A nanobody against the DNA relaxase MbeA

The starting design is a 124-residue nanobody that rests its three CDR loops on two stretches of the bacterial DNA relaxase MbeA. Every structure here is modelled, and each reported effect rests on a computed assessment of the interface, not on measurement.

Target sequence: MIVKIHSRGAGSGSGPVDYLLGKDRQRSDARVLRGDAERTRELIDGCDFARAYTSGVLSFQEADIAEPEKARLMDEWEQTLMTGLDKDQYACLWVEHQDKGRLELNFVIPNIELQSGKRLQPYFDRADRPRVNAWQTLTNDRLGAIRDRIPPPAYAGQ

Starting nanobody: QVQLQQSGGGLVQAGGSLRLSCAASGRTSSSYAMGWFRQAPGKEREFVGGIILVLDTTTYADSVRGRFTISRDDAKATVYLQMNSLKPEDTAVYYCATGKLSNFFSGDPSKIIWGQGTQVTVSS

Predicted starting complex, target first:
């Protein structure tokens, strides 16, 4: 499993949501696991920031994993990324892709803290990369993927 | 442009209740939050409470938490402020407001759409 946090985050909420689900919401092999696509788009469009969202992917070598493991990974990733925030302080859309024959768990987070309306910055590469890399390593040990591979480069800020 | 029409308000004794209404009409494309600010004589306008429309979640200033409640009626495009256990310190002009999330909660008056205001007077 490799964590990648995208460098993009400007523009309207339709950009990331339409990419993940299609403009007609009928993208093949795409499934919403958590959150709401239209609420995520509206929250992003409700921001008056230069960077209105943060997005990324958990990319797997496996074609799939168990549903309880997906839930665990989404919970752990949110806790790793949004350390110190309660779930009612942020929104996170999760969309599964399997169209390339391997599992991808995509996330989109509006860059707004929902109780204060202040800007949220879920990821700052210089400060957060070591924590993200540590979580990726521990997760790969648990998934058993490391025994079949050289450990991947754990640098998601490309 | 969105237009806000306020109703309710008036004179009430301490411990009493009032309900304010704010009806939105026109273009609502920039209305992501709605709620109330208030301004007492000689003071700056302060946040009272607001709702994030897409989430239906509410936030309140500490001074009114537990006493004031925001609700909505989507069919009427209307948001309500139920004010209970009113105190003389709640005496102010109450302004309904709407805008983008960051502008509304930061209180930037130049980027917010305001209602006309309604007087609330709480006598002791």
């Amino acid at each position: 499993m490799i964590v990648k946090i995208h460098s993009r985050g400007a523009g309207s909420g339709s950009g990331p949501v339409d990419y993940l689900l299609g403009k007609d919401r009928q993208r093949s092999d795409a499934r919403v696991l958590r959150g709401d696509a239209e609420r995520t788009r509206e929250l992003i469009d409700g921001c008056d920031f230069a960077r209105a969202y943060t997005s990324g992917v958990l990319s797997f070598q496996e074609a799939d994993i168990a549903e309880p493991e997906k839930a665990r990974l989404m919970d752990e990733w949110e806790q790793t990324l949004m350390t110190g925030l309660d779930k009612d302080q942020y929104a996170c859309l999760w969309v599964e892709h399997q169209d390339k024959g391997r599992l991808e768990l995509n996330f989109v987070i509006p860059n707004i803290e929902l109780q204060s309306g202040k800007r949220l910055q879920p990821y700052f590469d210089r400060a957060d990369r070591p924590r993200v890399n540590a979580w990726q390593t521990l997760t790969n040990d648990r998934l058993g993927a490391i025994r079949d591979r050289i450990p991947p480069p754990a640098y998601a800020g490309q | 442009q969105v237009q806000l029409q306020q109703s309710g308000g008036g004179l009430v004794q301490a411990g009493g209740s009032l309900r304010l209404s704010c009806a939105a009409s026109g273009r609502t494309s920039s209305s992501y939050a709605m709620g109330w600010f208030r301004q007492a004589p000689g003071k700056e306008r302060e946040f009272v409470g607001g709702i994030i429309l897409v989430l239906d979640t509410t936030t309140y200033a500490d001074s009114v938490r537990g006493r004031f409640t925001i609700s909505r009626d989507d069919a009427k495009a209307t948001v309500y402020l139920q004010m209970n256990s009113l105190k003389p310190e709640d005496t102010a002009v109450y302004y309904c407001a709407t805008g983008k999330l960051s502008n509304f909660f930061s209180g930037d008056p130049s980027k917010i759409i305001w209602g006309q205001g309604t007087q609330v007077t709480v006598s002791s």

Numbering runs sequentially along each chain, without an antibody scheme. One target stretch is a helix and the following loop, from Arg39 to Phe49, and the other is a loop from Ile112 to Lys118. The nanobody's CDR1 lies against the helix, while CDR2 and CDR3 reach both stretches. Binder Leu101 makes a backbone hydrogen bond with target Gly46, and binder Lys111 forms a salt bridge with target Asp48. Each trial is compared with the parent sequence, the best design up to that point.

The first trial is Tyr32Glu in CDR1, where the tyrosine lies against target Glu42, Asp45 and Gly46. Predicted binding is essentially unchanged, and the parent sequence stays. The glutamate finds no lasting contact, but binder Ser31 now meets target Glu42 and Asp45, which may make up for the missing ring.

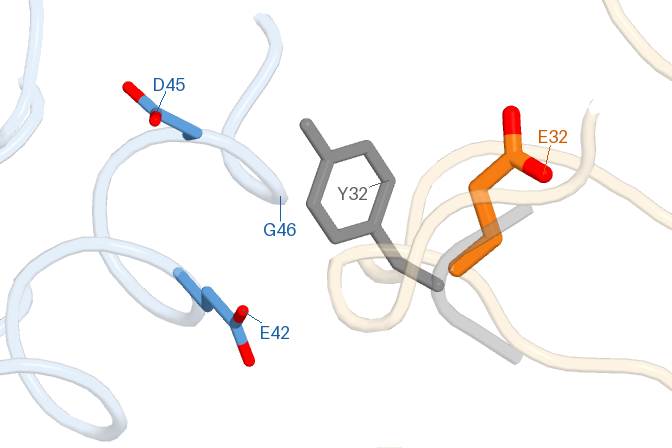
Tyr32Glu near target Glu42, Asp45 and Gly46, with the old side chain gray, the new one orange and target residues blue. In every panel, a dashed line is a polar contact in that particular model; some don't hold up in repeat predictions, and the text doesn't count them.

Ile52Thr alters a CDR2 residue that only grazes target Leu43 and Leu114. It is predicted to improve binding and is carried forward. The threonine itself holds no contact, so the benefit is probably indirect. Binder Ser31 gains a hydrogen bond to the backbone of target Glu42, and binder Ser102 one to Gly46, while binder Tyr32 leaves Asp45 and Gly46.

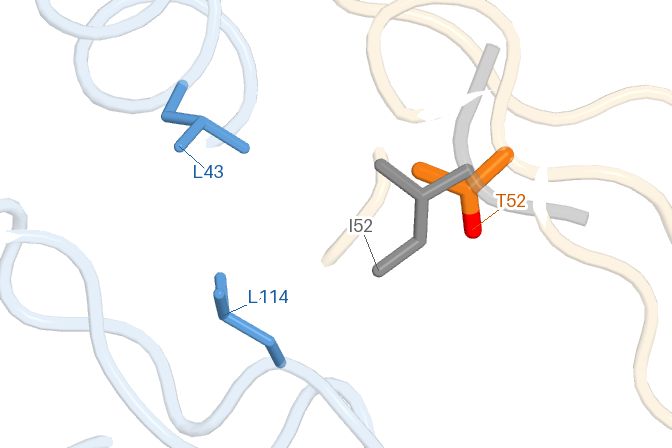
Ile52Thr beside target Leu43 and Leu114.

Ser106Arg replaces a CDR3 serine that hydrogen-bonds to the backbone of target Ser116 and touches Lys118. The result is a large predicted loss. The arginine merely brushes Lys118, the hydrogen bond is gone, and binder Leu55 loses target Leu43. A long, positive side chain may be poorly suited to a place beside a lysine.

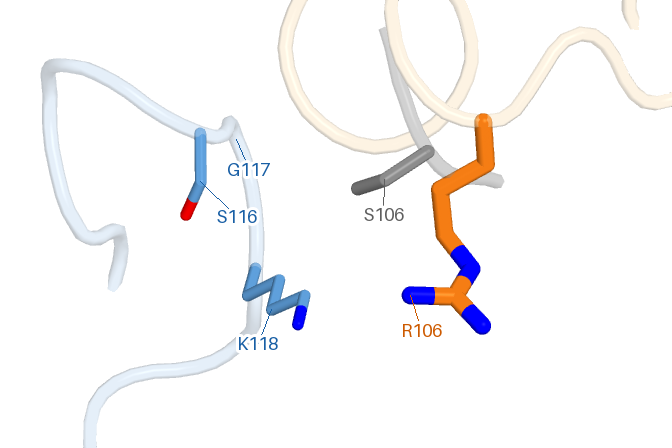
Ser106Arg with target Ser116, Gly117 and Lys118.

Ser102Thr adds a methyl group to a CDR3 residue that hydrogen-bonds to the backbone of target Gly46 and Asp48 and contacts Cys47 and Phe49. Predicted binding is much weaker. The threonine keeps most of these contacts and adds target Ile112, but loses one hydrogen bond to Gly46. The branch may crowd a snug site and misalign the hydroxyl.

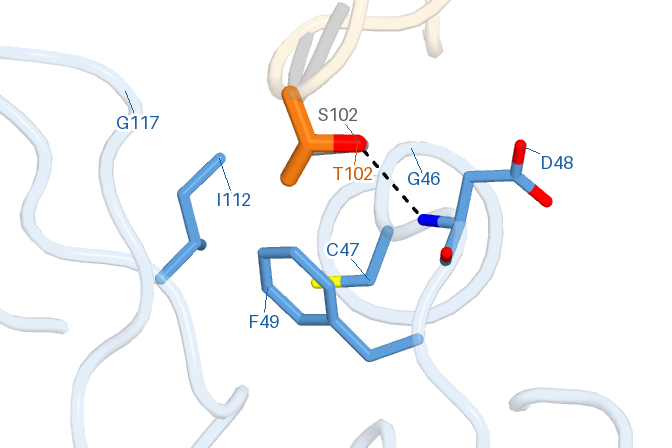
Ser102Thr among target Gly46, Cys47, Asp48, Phe49, Ile112 and Gly117.

Leu101Ile changes the neighbouring residue, which rests on target Gly46 and shares a backbone hydrogen bond with it. This mutation is predicted to boost binding and joins the parent sequence. The isoleucine keeps both interactions and also reaches target Ile112. Binder Asn103 now meets target Asp48 and binder Phe105 meets Ser116 and Gly117, although binder Ser106 loses its hydrogen bond and Ser102 leaves target Cys47. The new shape seems to seat CDR3 better between the two stretches.

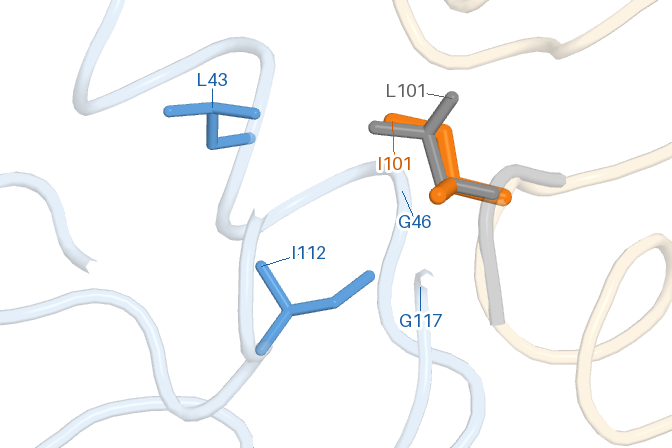
Leu101Ile with target Leu43, Gly46, Ile112 and Gly117.

The next trial is Tyr32Asn/Phe105Leu/Ser106Arg. Of the three old residues, only Phe105 has consistent contacts, with target Ser116 and Gly117. The combination is predicted to impair binding. The pose shifts, with Leu105 keeping only Gly117 and Arg106 lying against Gly117 and Lys118. CDR2 gains hydrogen bonds to target Glu42, but binder Ser30 and Ser31 come off the helix and Asn32 only skims it. No single mutation can be blamed.

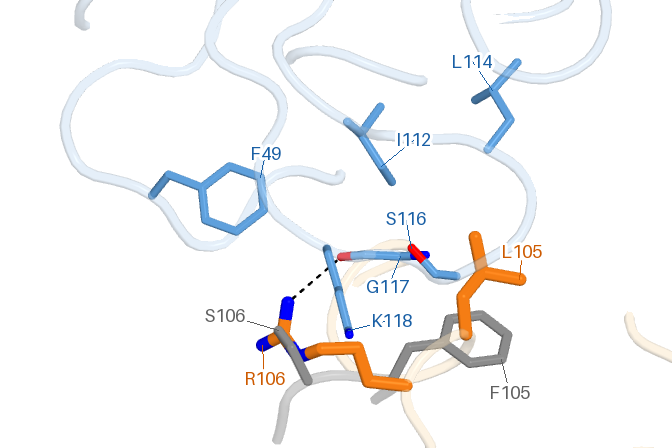
Phe105Leu and Ser106Arg with target Phe49, Ile112, Leu114, Ser116, Gly117 and Lys118.

Ser30Asp changes a CDR1 serine that sits against target Glu42. Predicted binding is far weaker, and the model cannot place the nanobody reliably. Repulsion between the new carboxylate and the acidic face formed by target Glu42 and Asp45 is a plausible cause.

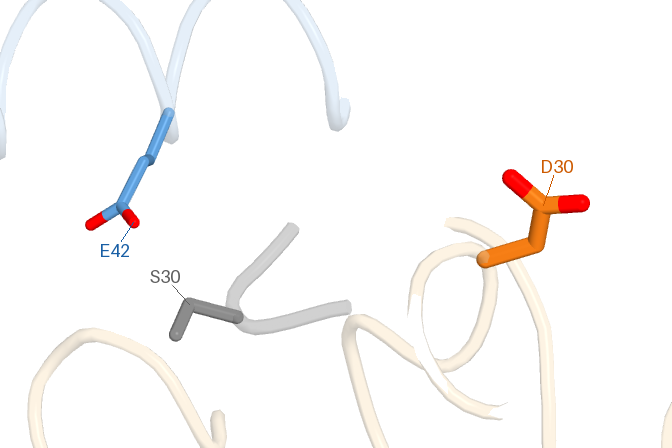
Ser30Asp near target Glu42, with the variant laid onto the earlier design's pose.

Tyr32Asn is now tried alone, in a parent sequence whose tyrosine has no persistent target contact. It brings a large predicted loss. The asparagine touches target Gly46, but binder Ser30 and Ser31 lose their hold on Glu42 and Asp45. Since glutamate was tolerated earlier, the ring itself may matter less than how this residue positions CDR1.

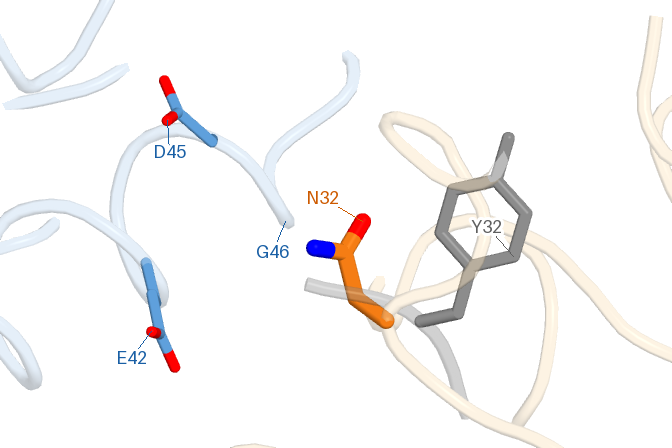
Tyr32Asn with target Glu42, Asp45 and Gly46.

Ile101Thr alters the residue that contacts target Gly46 and Ile112 and bonds to the Gly46 backbone. It is predicted to diminish binding sharply, leaving no dependable pose. Threonine branches like isoleucine but is smaller and polar, which suggests that this site needs the hydrophobic bulk that both leucine and isoleucine supply.

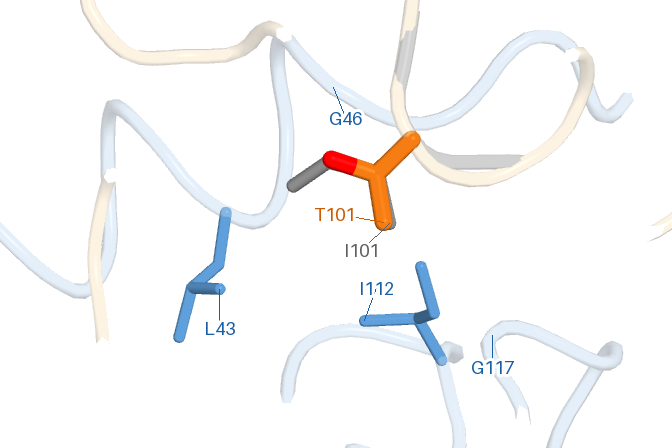
Ile101Thr with target Leu43, Gly46, Ile112 and Gly117.

In Ser30Asn/Tyr32Asn/Phe105Leu, the old serine touches target Glu42, the tyrosine has no stable partner, and the phenylalanine covers target Ser116 and Gly117. Predicted binding is weaker. Asn32 hydrogen-bonds to the Glu42 backbone, but binder residues 30 and 31 lose the helix, and Leu105 keeps only Gly117. The CDR1 disruption resembles that of Tyr32Asn alone, making it a likely contributor.

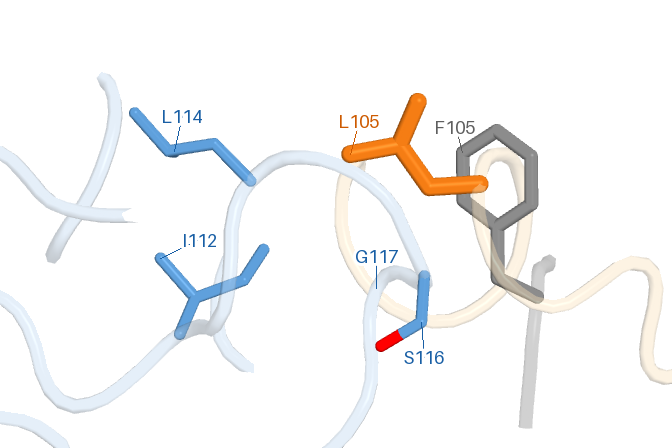
Phe105Leu with target Ile112, Leu114, Ser116 and Gly117.

Leu55Ala/Ser102Gly/Ser106Asn spans CDR2 and CDR3. Leu55 lies against target Arg39, Leu43 and Leu114, Ser102 bonds to the backbone of target Gly46 and Asp48 and touches Phe49, and Ser106 has no regular contact. The predicted loss is large, and the placement becomes uncertain. Removing both hydrophobic bulk and a bonding hydroxyl could explain it, though the effects cannot be separated.

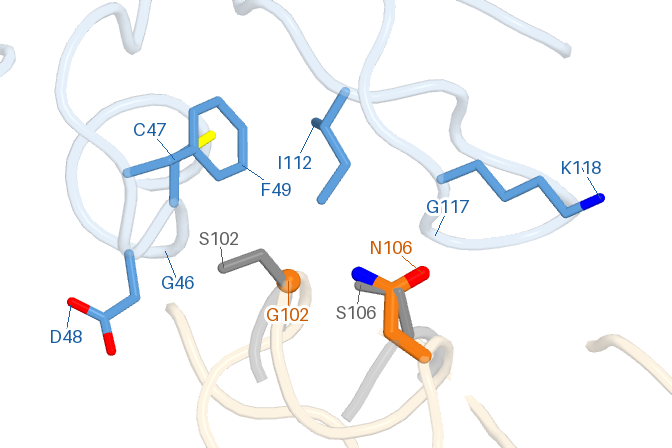
Ser102Gly and Ser106Asn with target Gly46, Cys47, Asp48, Phe49, Ile112, Gly117 and Lys118.

Ser31Thr modifies the CDR1 serine that hydrogen-bonds to the backbone of target Glu42 and touches Asp45. It is predicted to impair binding severely. The threonine makes no sustained contact, and binder Ser30, Ile101 and Asn103 each lose one too. The extra methyl group probably does not fit so close to the helix.

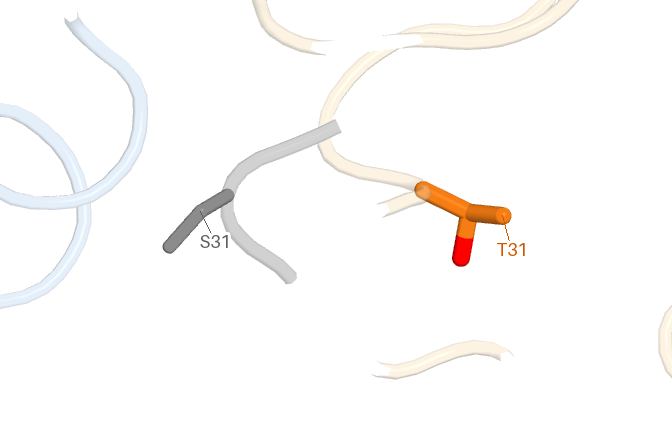
Ser31Thr, with the old binder laid onto the new pose and no target residue near enough to draw.

Thr52Ile/Phe105Leu/Ile112Leu restores the original residue 52 and changes two in the binder's CDR3. Only Phe105 has firm contacts beforehand, with target Ser116 and Gly117. The trial gives a predicted gain and becomes the parent sequence. Leu105 keeps both contacts, Ile52 lightly touches target Leu43 and Leu114, and binder Leu112 stays clear of the target. Binder Tyr32 returns to the helix as Ser30 and Ser31 leave it, and binder Lys100 gains a hydrogen bond to the backbone of target Cys47. The credit belongs to the set as a whole.

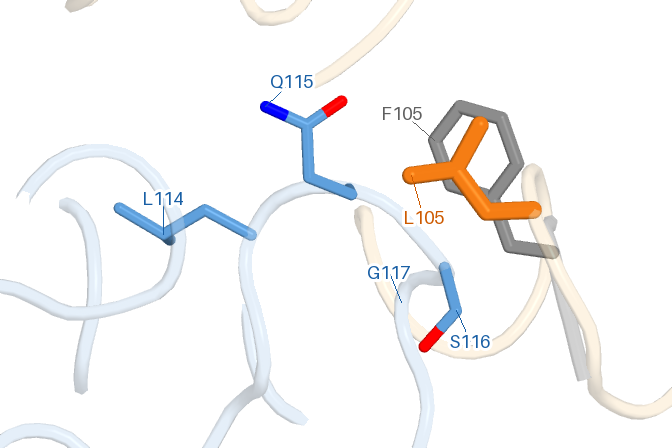
Phe105Leu with target Leu114, Gln115, Ser116 and Gly117.

Tyr32Asn/Asp56Gly/Ser106Arg changes one residue in each CDR. Tyr32 now rests on target Asp45 and Gly46, Asp56 has no fixed partner, and Ser106 bonds to the backbone of target Gly117. The set is predicted to diminish binding. Asn32 keeps only Gly46, Gly56 makes no lasting contact, and Arg106 trades the hydrogen bond for contact with Gly117 and Lys118. Binder Lys100 also loses its bond to target Cys47. Asn32 and Arg106 each brought a predicted loss alone, so either may contribute.

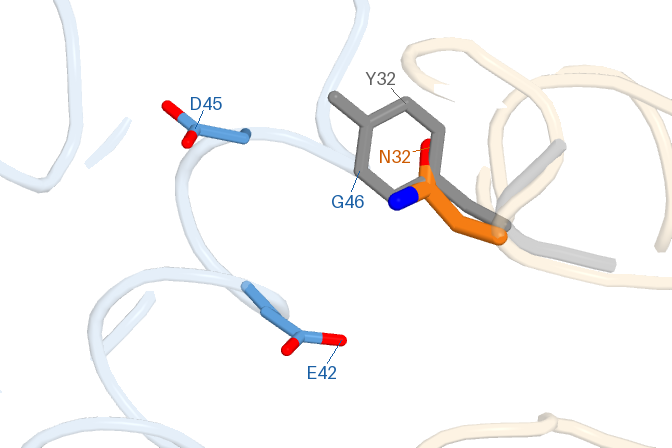
Tyr32Asn beside target Glu42, Asp45 and Gly46.

Phe104Val shrinks a CDR3 residue that has no consistent contact with the target. Predicted binding is stronger, and the mutation is kept. The valine makes no such contact either, but binder Ile52 settles against target Leu114, binder Ile101 reaches Leu43, and binder Ser106 bonds to the Ser116 backbone. The smaller side chain may let the loops sit closer.

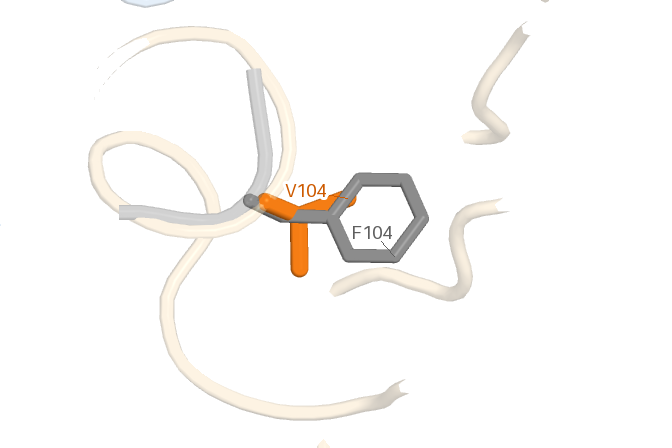
Phe104Val, with no target residue near enough to draw.

Tyr32Gln replaces the ring lying on target Asp45 and Gly46. Predicted binding stays about level, so the tyrosine remains. Glutamine keeps both contacts, and binder Ser102 gains a backbone hydrogen bond with Gly46. Glutamine and glutamate are each one carbon longer than asparagine, so reach may be what this position needs.

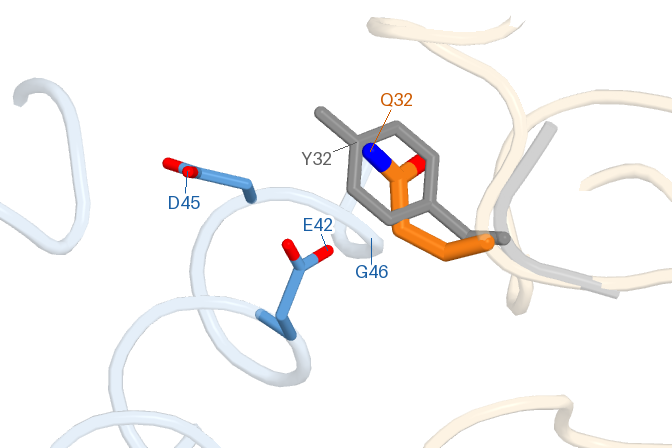
Tyr32Gln with target Glu42, Asp45 and Gly46.

Leu105Val shortens the side chain that covers target Ser116 and Gly117. The outcome is a predicted loss, and the leucine stays. Valine touches the same two residues, so the contacts do not explain the difference.

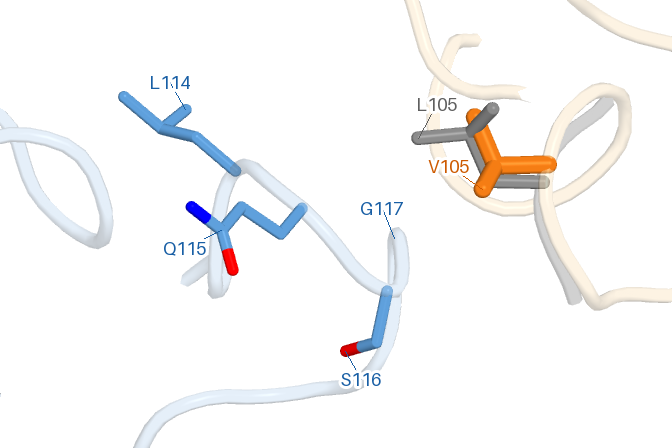
Leu105Val with target Leu114, Gln115, Ser116 and Gly117.

The best design overall is the one from the Phe104Val trial, which differs from the start by Leu101Ile/Phe104Val/Phe105Leu/Ile112Leu. Its predicted binding is far stronger than that of the starting design, and its interface is modelled with confidence.

Final nanobody: QVQLQQSGGGLVQAGGSLRLSCAASGRTSSSYAMGWFRQAPGKEREFVGGIILVLDTTTYADSVRGRFTISRDDAKATVYLQMNSLKPEDTAVYYCATGKISNVLSGDPSKLIWGQGTQVTVSS

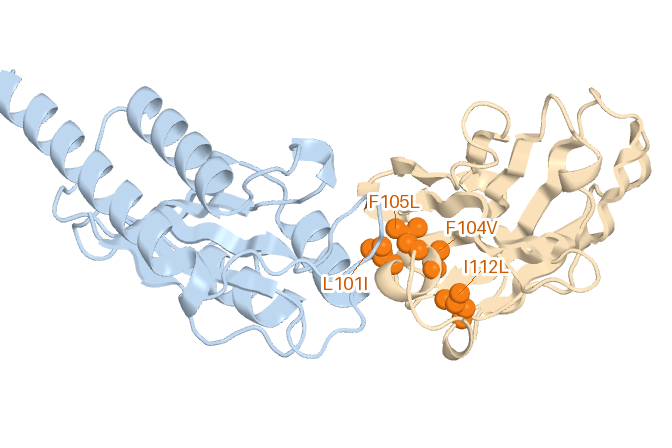
The whole final complex, with the target pale blue, the binder pale orange and side chains that differ from the start as orange spheres.

The predictions favor a binder that covers target Leu43, Ile112 and Leu114 with aliphatic side chains, supplied here by binder Ile52, Val54, Leu55 and Ile101. At binder position 101, isoleucine is preferred to leucine, and threonine is strongly disfavored. Hydrogen bonds to exposed target backbone surround this patch: binder Ile101 to Gly46, Lys100 to Cys47, Ser102 to Asp48, Thr59 to Gln115, and Ser106 to Ser116 and Gly117. Target Asp48 also takes a hydrogen bond from binder Asn103 and a salt bridge from binder Lys111.

On the binder, the predictions also favor serine at 102 and 106, leucine over valine at 105, and valine over phenylalanine at 104, where the effect seems indirect. Position 32 accepts tyrosine, glutamine or, in the starting design, glutamate. They argue against asparagine at 32, threonine at 31 or 102, aspartate at 30 beside target Glu42, and arginine at 106 beside target Lys118.